The binder covers a patch on a MerR family transcriptional regulator where helices and neighbouring loops present a phenylalanine, prolines, cysteines and a valine, along with glutamines and acidic glutamates.

The target sequence is: MLIGELSRRTGVNAHQLRYYEAQGLLEPDRGTSGYREYAHDDIVTVAQIRKLLDAGLSTQEIGFILPCATGADPELVPCPELLDTLRARLHGLDRHIDTLTRSRQALHDYLDATQRRVPPSGGGWADGHRIRRPGAGRPGGRQLP

The starting design, a 68-residue minibinder, is: MNFSNEELTKILKILQYFTREGNLEIARKAYKLARRYAAQIKDPEIRELYREAKREYLEAERRARAAA

Predicted complex (target, then binder):
Amino acid sequence: MLIGELSRRTGVNAHQLRYYEAQGLLEPDRGTSGYREYAHDDIVTVAQIRKLLDAGLSTQEIGFILPCATGADPELVPCPELLDTLRARLHGLDRHIDTLTRSRQALHDYLDATQRRVPPSGGGWADGHRIRRPGAGRPGGRQLP
Amino acid sequence: MNFSNEELTKILKILQYFTREGNLEIARKAYKLARRYAAQIKDPEIRELYREAKREYLEAERRARAAA
């Protein structure tokens, strides 16, 4: 099939399919006309690439994992090198989650501390951002909590 | 597309593993990949691993064809 049909059947645009070929993840034949010709199995390969990308693997990692992919399902046949790769990627994701959790907690702490400085309702902000009402005298300084 | 020495080693170990397990469907895919990038193998240790994995794979394929 040509790239347009593969794109329709996989839901992956032709530009991205060419990127997969450039990365060595797809290997289309060149027909007598010089056009890229994809096999039916390439539909399955594209689906496998997408699921591995969704799991957070790089195109480089996918390049050596694909031989372990079998059938139409995104099932992988286990081997020590595959398992080591998946475990290392999972460990990297766990570190990322931990970093994001710390950042989230730090932001919560800043928000809580800043919220304690917000004045009670009915007067607006106590400093810098307070909207002056017409006729109110000029404040002699800022009141901060 | 270039693989690092670590990635080339992984490809070759995957090829060896499935060759020795008798899973020639996967071994064949791994061999095709290894052969495509064989010219990029500069490290002598990895080069020797390629020769060993290739020899084992081709022998396993010959035995499988003879048994068919």

All structures and outcomes here are computed predictions, and none comes from an experiment. Each round applies one or more swaps to the reference, meaning the best design so far. Swaps always name binder residues.

## Round 1: R36E

Problem: Should I prioritize R36E, in helix 2, when choosing which binders to make?

Solution: No, predicted binding falls sharply. The binder's R36 forms a salt bridge with target E27 and a hydrogen bond to the backbone of target G24. Glutamate plausibly turns attraction to E27 into repulsion, and the variant cannot be placed reliably. The starting design remains the reference.

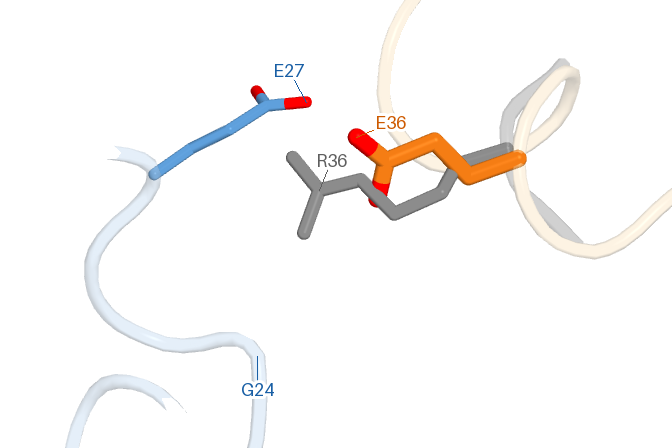
R36E is overlaid on the earlier pose, with the old side chain gray, the new one orange, and target G24 and E27 blue. Here and below, any dashes link polar atoms that lie close in one sampled model; a bond that most other predictions lack is treated as absent in the text.

## Round 2: R36L

Problem: What happens to predicted affinity when R36L is introduced?

Solution: Predicted affinity falls, and the swap is dropped. Leucine can supply neither the salt bridge to target E27 nor the side-chain hydrogen bond to G24, and the pose is uncertain. A loss even with a neutral residue suggests that arginine's own interactions matter.

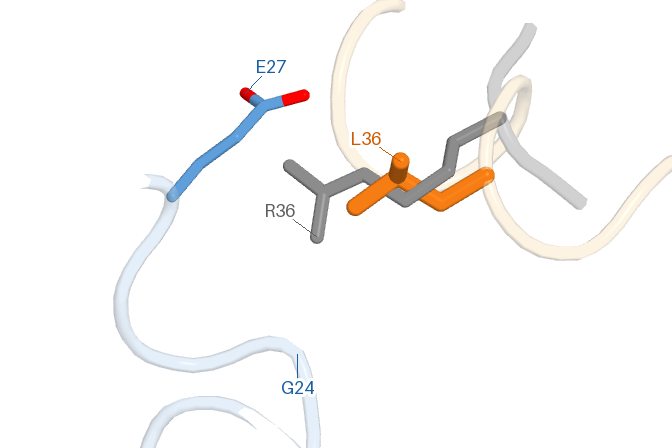
R36L appears beside target G24 and E27.

## Round 3: K10T, I14V, R36V

Problem: After K10T, I14V and R36V, how well is this binder expected to bind?

Solution: Probably far less well, so the reference stands. In helix 1, K10 lies against target F64 and hydrogen-bonds to T85, while I14 meets target C68 and E81. Both replacements are shorter, and R36V removes a positive charge. No dependable pose emerges, and the blame cannot be divided among the swaps.

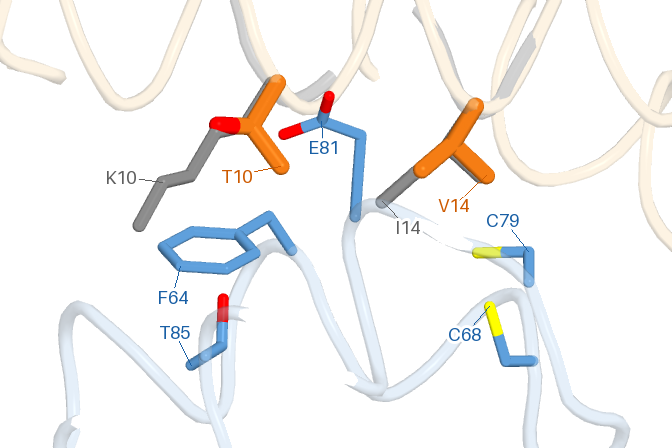
K10T and I14V are superimposed on the earlier pose near target F64, C68, E81 and T85.

## Round 4: I11M, K29V, L33Y

Problem: Should I prioritize a binder combining I11M, K29V and L33Y?

Solution: No, modelled binding drops steeply, and the set is discarded. Binder I11 and L33 rest on target F64, while L33 and K29 contact target P67. A bulky tyrosine or a short valine could disturb this shared packing, but the variant's placement is too uncertain to tell.

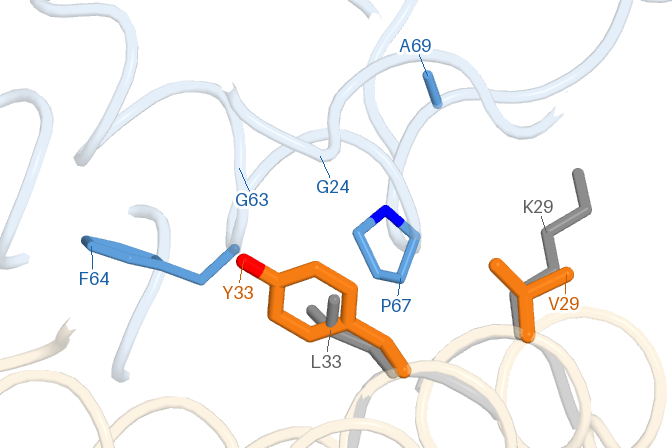
L33Y and K29V are laid onto the earlier pose near target F64, P67 and A69.

## Round 5: I11F, F18Y, K32Y

Problem: What happens to computed affinity with I11F, F18Y and K32Y?

Solution: Computed affinity falls, and none is kept. Binder I11 touches target F64, F18 sits against target C68, V77 and C79, and K32 pairs with target E27. The swaps add bulk, bring a hydroxyl to a nonpolar patch and remove a charge. Any could contribute, and no trustworthy pose settles the matter.

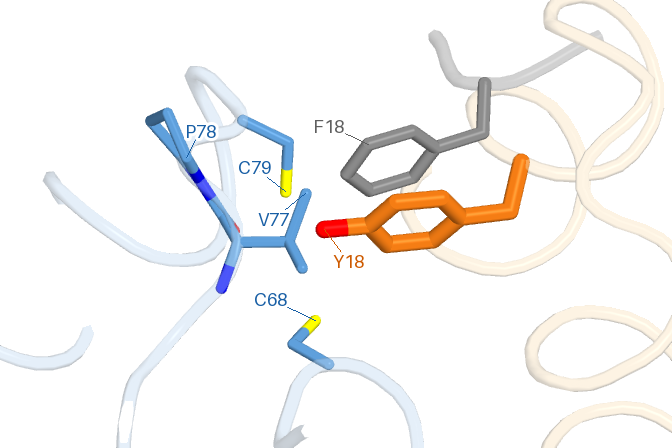
F18Y is shown with target C68, V77, P78 and C79.

## Round 6: K29M

Problem: After K29M, how well is the binder predicted to bind?

Solution: Probably much less well, so lysine stays. From helix 2, K29 leans on target P67 and hydrogen-bonds to the backbone of A69. Methionine has a similar reach but lacks the charged amino group, which suggests that length alone is insufficient. Its own contacts are unresolved.

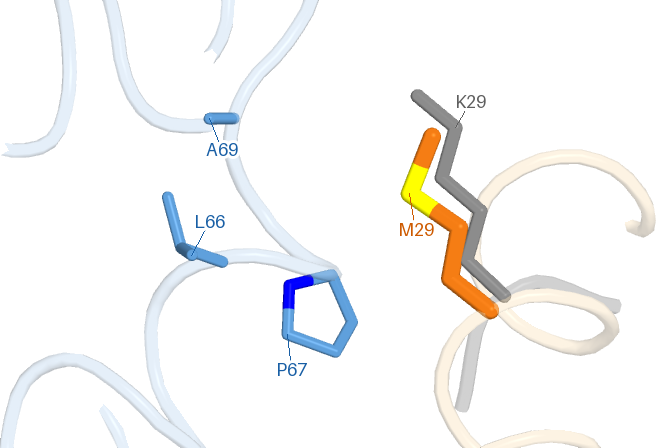
K29M is overlaid on the earlier pose beside target L66, P67 and A69.

## Round 7: Y17T

Problem: Does Y17T deserve priority among the binders to make?

Solution: No, predicted binding falls a long way, and the reference is unchanged. Y17, in helix 1, covers target C79 and P80. Aromatic rings often stack well against proline, and threonine is probably too small to substitute, although the variant has no clear docking position.

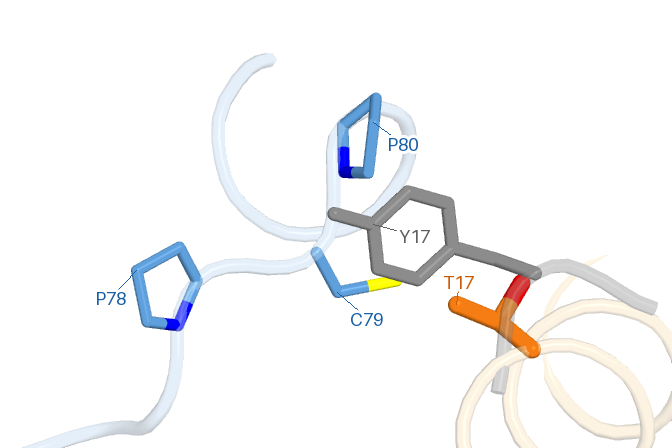
Y17T appears next to target P78, C79 and P80.

## Round 8: K29V

Problem: What happens to modelled affinity when K29V is introduced alone?

Solution: Modelled affinity falls sharply, and the swap is set aside. Valine is short and cannot make lysine's hydrogen bond to target A69, and its position relative to P67 is uncertain. Together with K29M, this points to a preference for a long side chain with a charged tip.

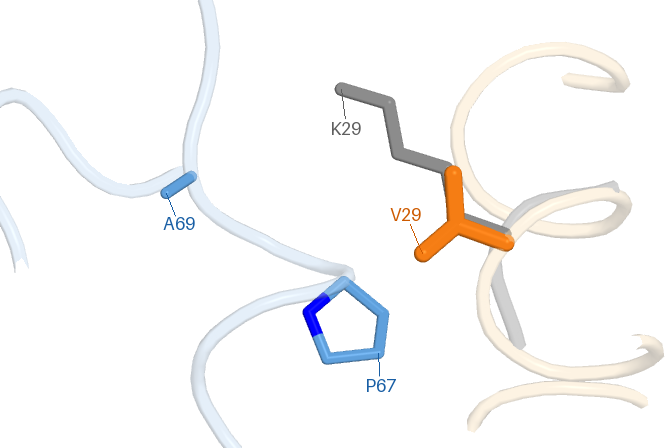
K29V is superimposed on the earlier pose with target P67 and A69.

## Round 9: I14M

Problem: After I14M, how well is this binder expected to bind?

Solution: Probably better than before, and the variant becomes the reference. Isoleucine at this helix 1 position touches target C68 and E81. Methionine keeps E81 and exchanges C68 for F64 and C79. Its longer, flexible chain seems better able to span the hydrophobic surface between the target's helix and loop.

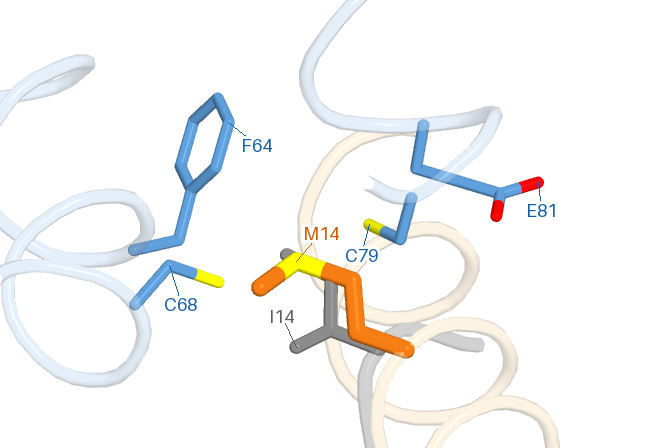
I14M is shown among target F64, C68, C79 and E81.

## Round 10: E7D

Problem: Should I prioritize E7D, in helix 1?

Solution: No, computed binding falls, and the swap is not carried forward. Binder E7 lies against target Q60 and hydrogen-bonds to it, whereas aspartate only grazes it. The charge is the same, so the likely cause is a side chain one carbon shorter.

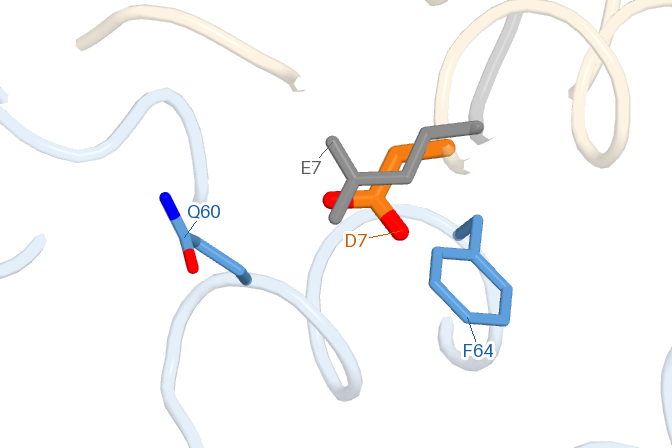
E7D appears with target Q60 and F64.

## Round 11: A30L

Problem: What happens to predicted affinity when A30L enters helix 2?

Solution: Predicted affinity rises, and A30L joins I14M in the reference. Alanine scarcely reaches target P67, while leucine settles against it, plausibly filling a nonpolar gap. The gain comes even though binder E7 loses its hydrogen bond and packing with target Q60.

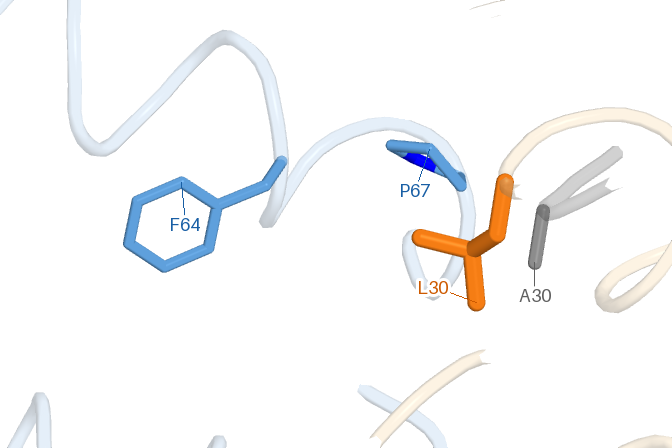
A30L is shown beside target F64 and P67.

## Round 12: I11L, I26K, K32R

Problem: After I11L, I26K and K32R, how well is the binder predicted to bind?

Solution: Probably far less well, and all three are dropped. I11L, at target F64, and K32R, at target E27, are conservative changes. I26K puts a charge where isoleucine nestles against target P67, C68 and V77. That makes it a chemical suspect, but it is never tested alone and the variant lacks a convincing pose.

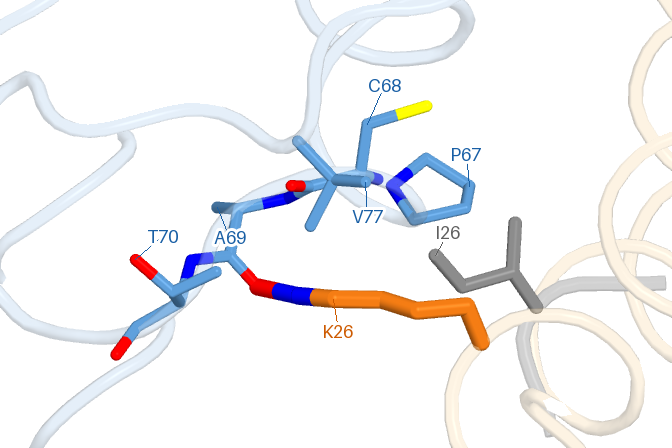
I26K appears among target P67, C68, A69, T70 and V77.

## Round 13: M14I, L30S, E48R

Problem: Is a binder with M14I, L30S and E48R worth prioritizing?

Solution: No, predicted binding falls, and the reference holds. Isoleucine at position 14 keeps target E81 but loses F64 and C79, and serine at 30 hardly meets target P67. Position 48, in helix 3, has no lasting target contact either way. The lost packing probably outweighs the contacts that binder R36 gains with target G24 and E27.

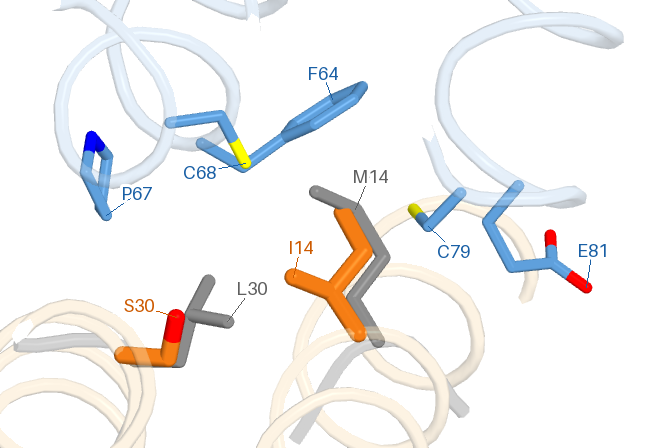
M14I and L30S are shown with target F64, P67, C79 and E81.

## Round 14: K13R

Problem: What happens to computed affinity with K13R?

Solution: Computed affinity holds steady, and the reference keeps lysine. Both side chains reach from helix 1 to lie against target E81, and arginine adds a salt bridge to it. The contacts do not explain why this brings no benefit.

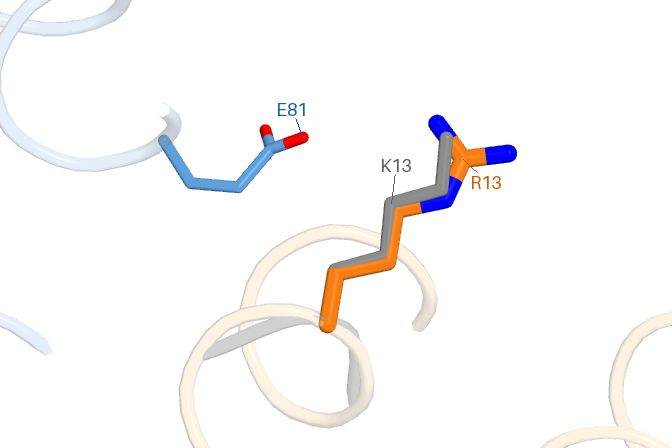
K13R appears beside target E81.

## Round 15: I11M, K13R, F18I

Problem: After I11M, K13R and F18I, how well is this binder expected to bind?

Solution: Probably much less well, so none is adopted. Positions 11 and 13 still touch target F64 and E81, respectively. Where F18 presses against target C68, V77 and C79, isoleucine merely brushes V77, P78 and C79. Binder N2 also loses its backbone hydrogen bond to target Q60. Losing the ring is a plausible cause, though I11M may contribute.

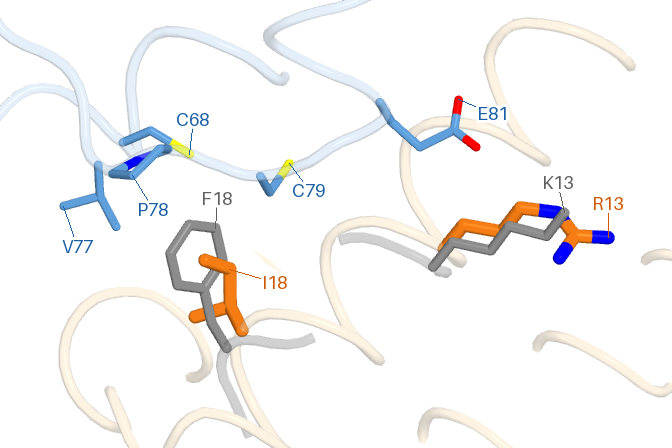
F18I and K13R are shown with target C68, V77, C79 and E81.

## Round 16: F3N, L30S, R36S

Problem: Should I prioritize the combination of F3N, L30S and R36S?

Solution: No, modelled binding falls steeply, and the reference stays. Binder F3 rests on target Q60 and L30 on target P67, while R36 only skims target G24 and E27 in this reference. Smaller polar residues probably strip away packing at several sites, but the variant's geometry is too doubtful to confirm it.

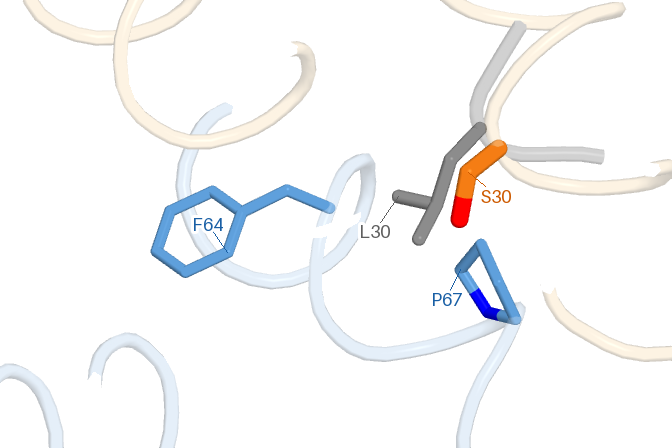
L30S appears next to target F64 and P67.

## Round 17: F3Y

Problem: What happens to predicted affinity when F3Y enters the binder's opening loop?

Solution: Predicted affinity is about the same, and the reference is unchanged. Tyrosine preserves the contact with target Q60, adds a hydrogen bond to its backbone and also reaches F64. The hydroxyl appears to be tolerated, but the extra contacts yield no clear gain.

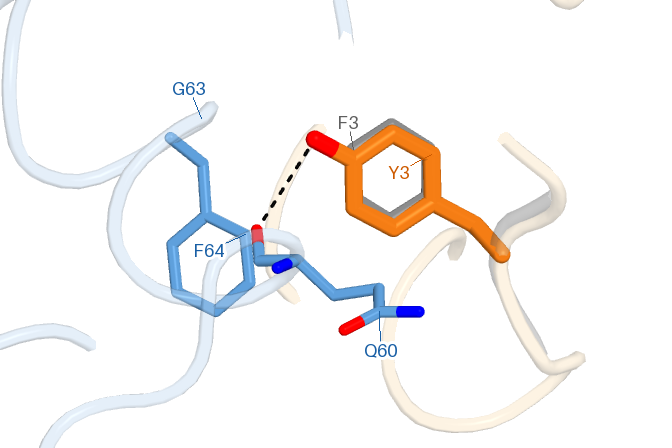
F3Y is shown with target Q60, G63 and F64.

## Round 18: F3Y, E7H, L8F

Problem: After F3Y, E7H and L8F, how well is the binder predicted to bind?

Solution: Probably better, and all three enter the reference. Y3 hydrogen-bonds to the backbone of target Q60, although binder N2 loses its bond to that residue. H7 lies against target Q60 and F64, where E7 meets only F64. Position 8 has no consistent target contact before or after. Since F3Y alone changes little, the histidine ring may be helping, but its share cannot be separated from that of L8F or the combination.

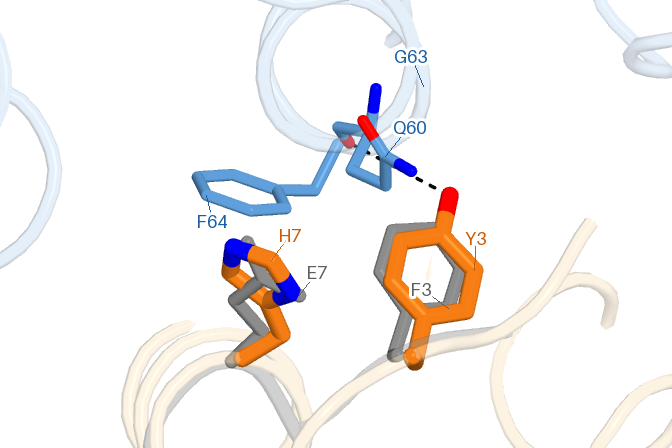
F3Y and E7H appear beside target Q60, G63 and F64.

## What the target wants

The best design carries F3Y, E7H, L8F, I14M and A30L, and is predicted to bind far better than the start. Its sequence is: MNYSNEHFTKILKMLQYFTREGNLEIARKLYKLARRYAAQIKDPEIRELYREAKREYLEAERRARAAA

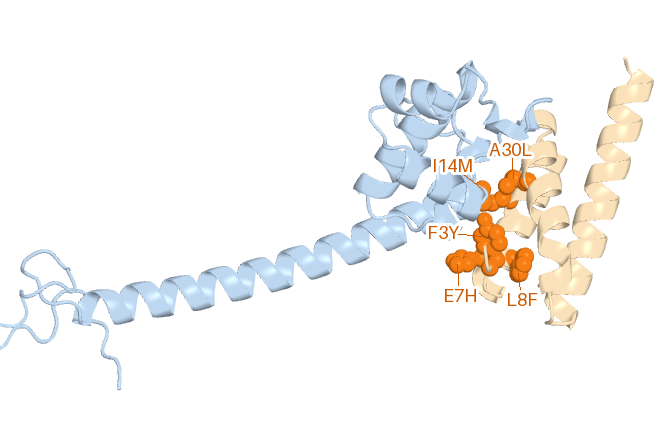
The whole final complex shows the target in pale blue and the binder in pale orange, with side chains that differ from the start as orange spheres.

The predictions favor broad nonpolar coverage of target F64, P67, C68 and the stretch from V77 to P80. On the binder, that means flexible methionine at 14, leucine at 30, aromatic rings at 17 and 18, and aliphatic side chains at 11, 26 and 33. Single swaps support the choices at 14, 17 and 30, while the others rest on contacts and combined swaps.

Around this core, they favor long, positively charged binder residues: K32 and R36 at target E27, K29 at target P67, K10 at target F64 and T85, and lysine or arginine at 13 beside target E81. Near target Q60, they favor an aromatic residue at binder position 3 and enough reach at 7, as glutamate or histidine provides.

The predictions disfavor an acidic or aliphatic residue at 36, nonpolar replacements at 29, and shortened side chains at 7 or 17. Less certainly, they also argue against a charge at 26, losing the ring at 18, and small polar residues at 3 or 30.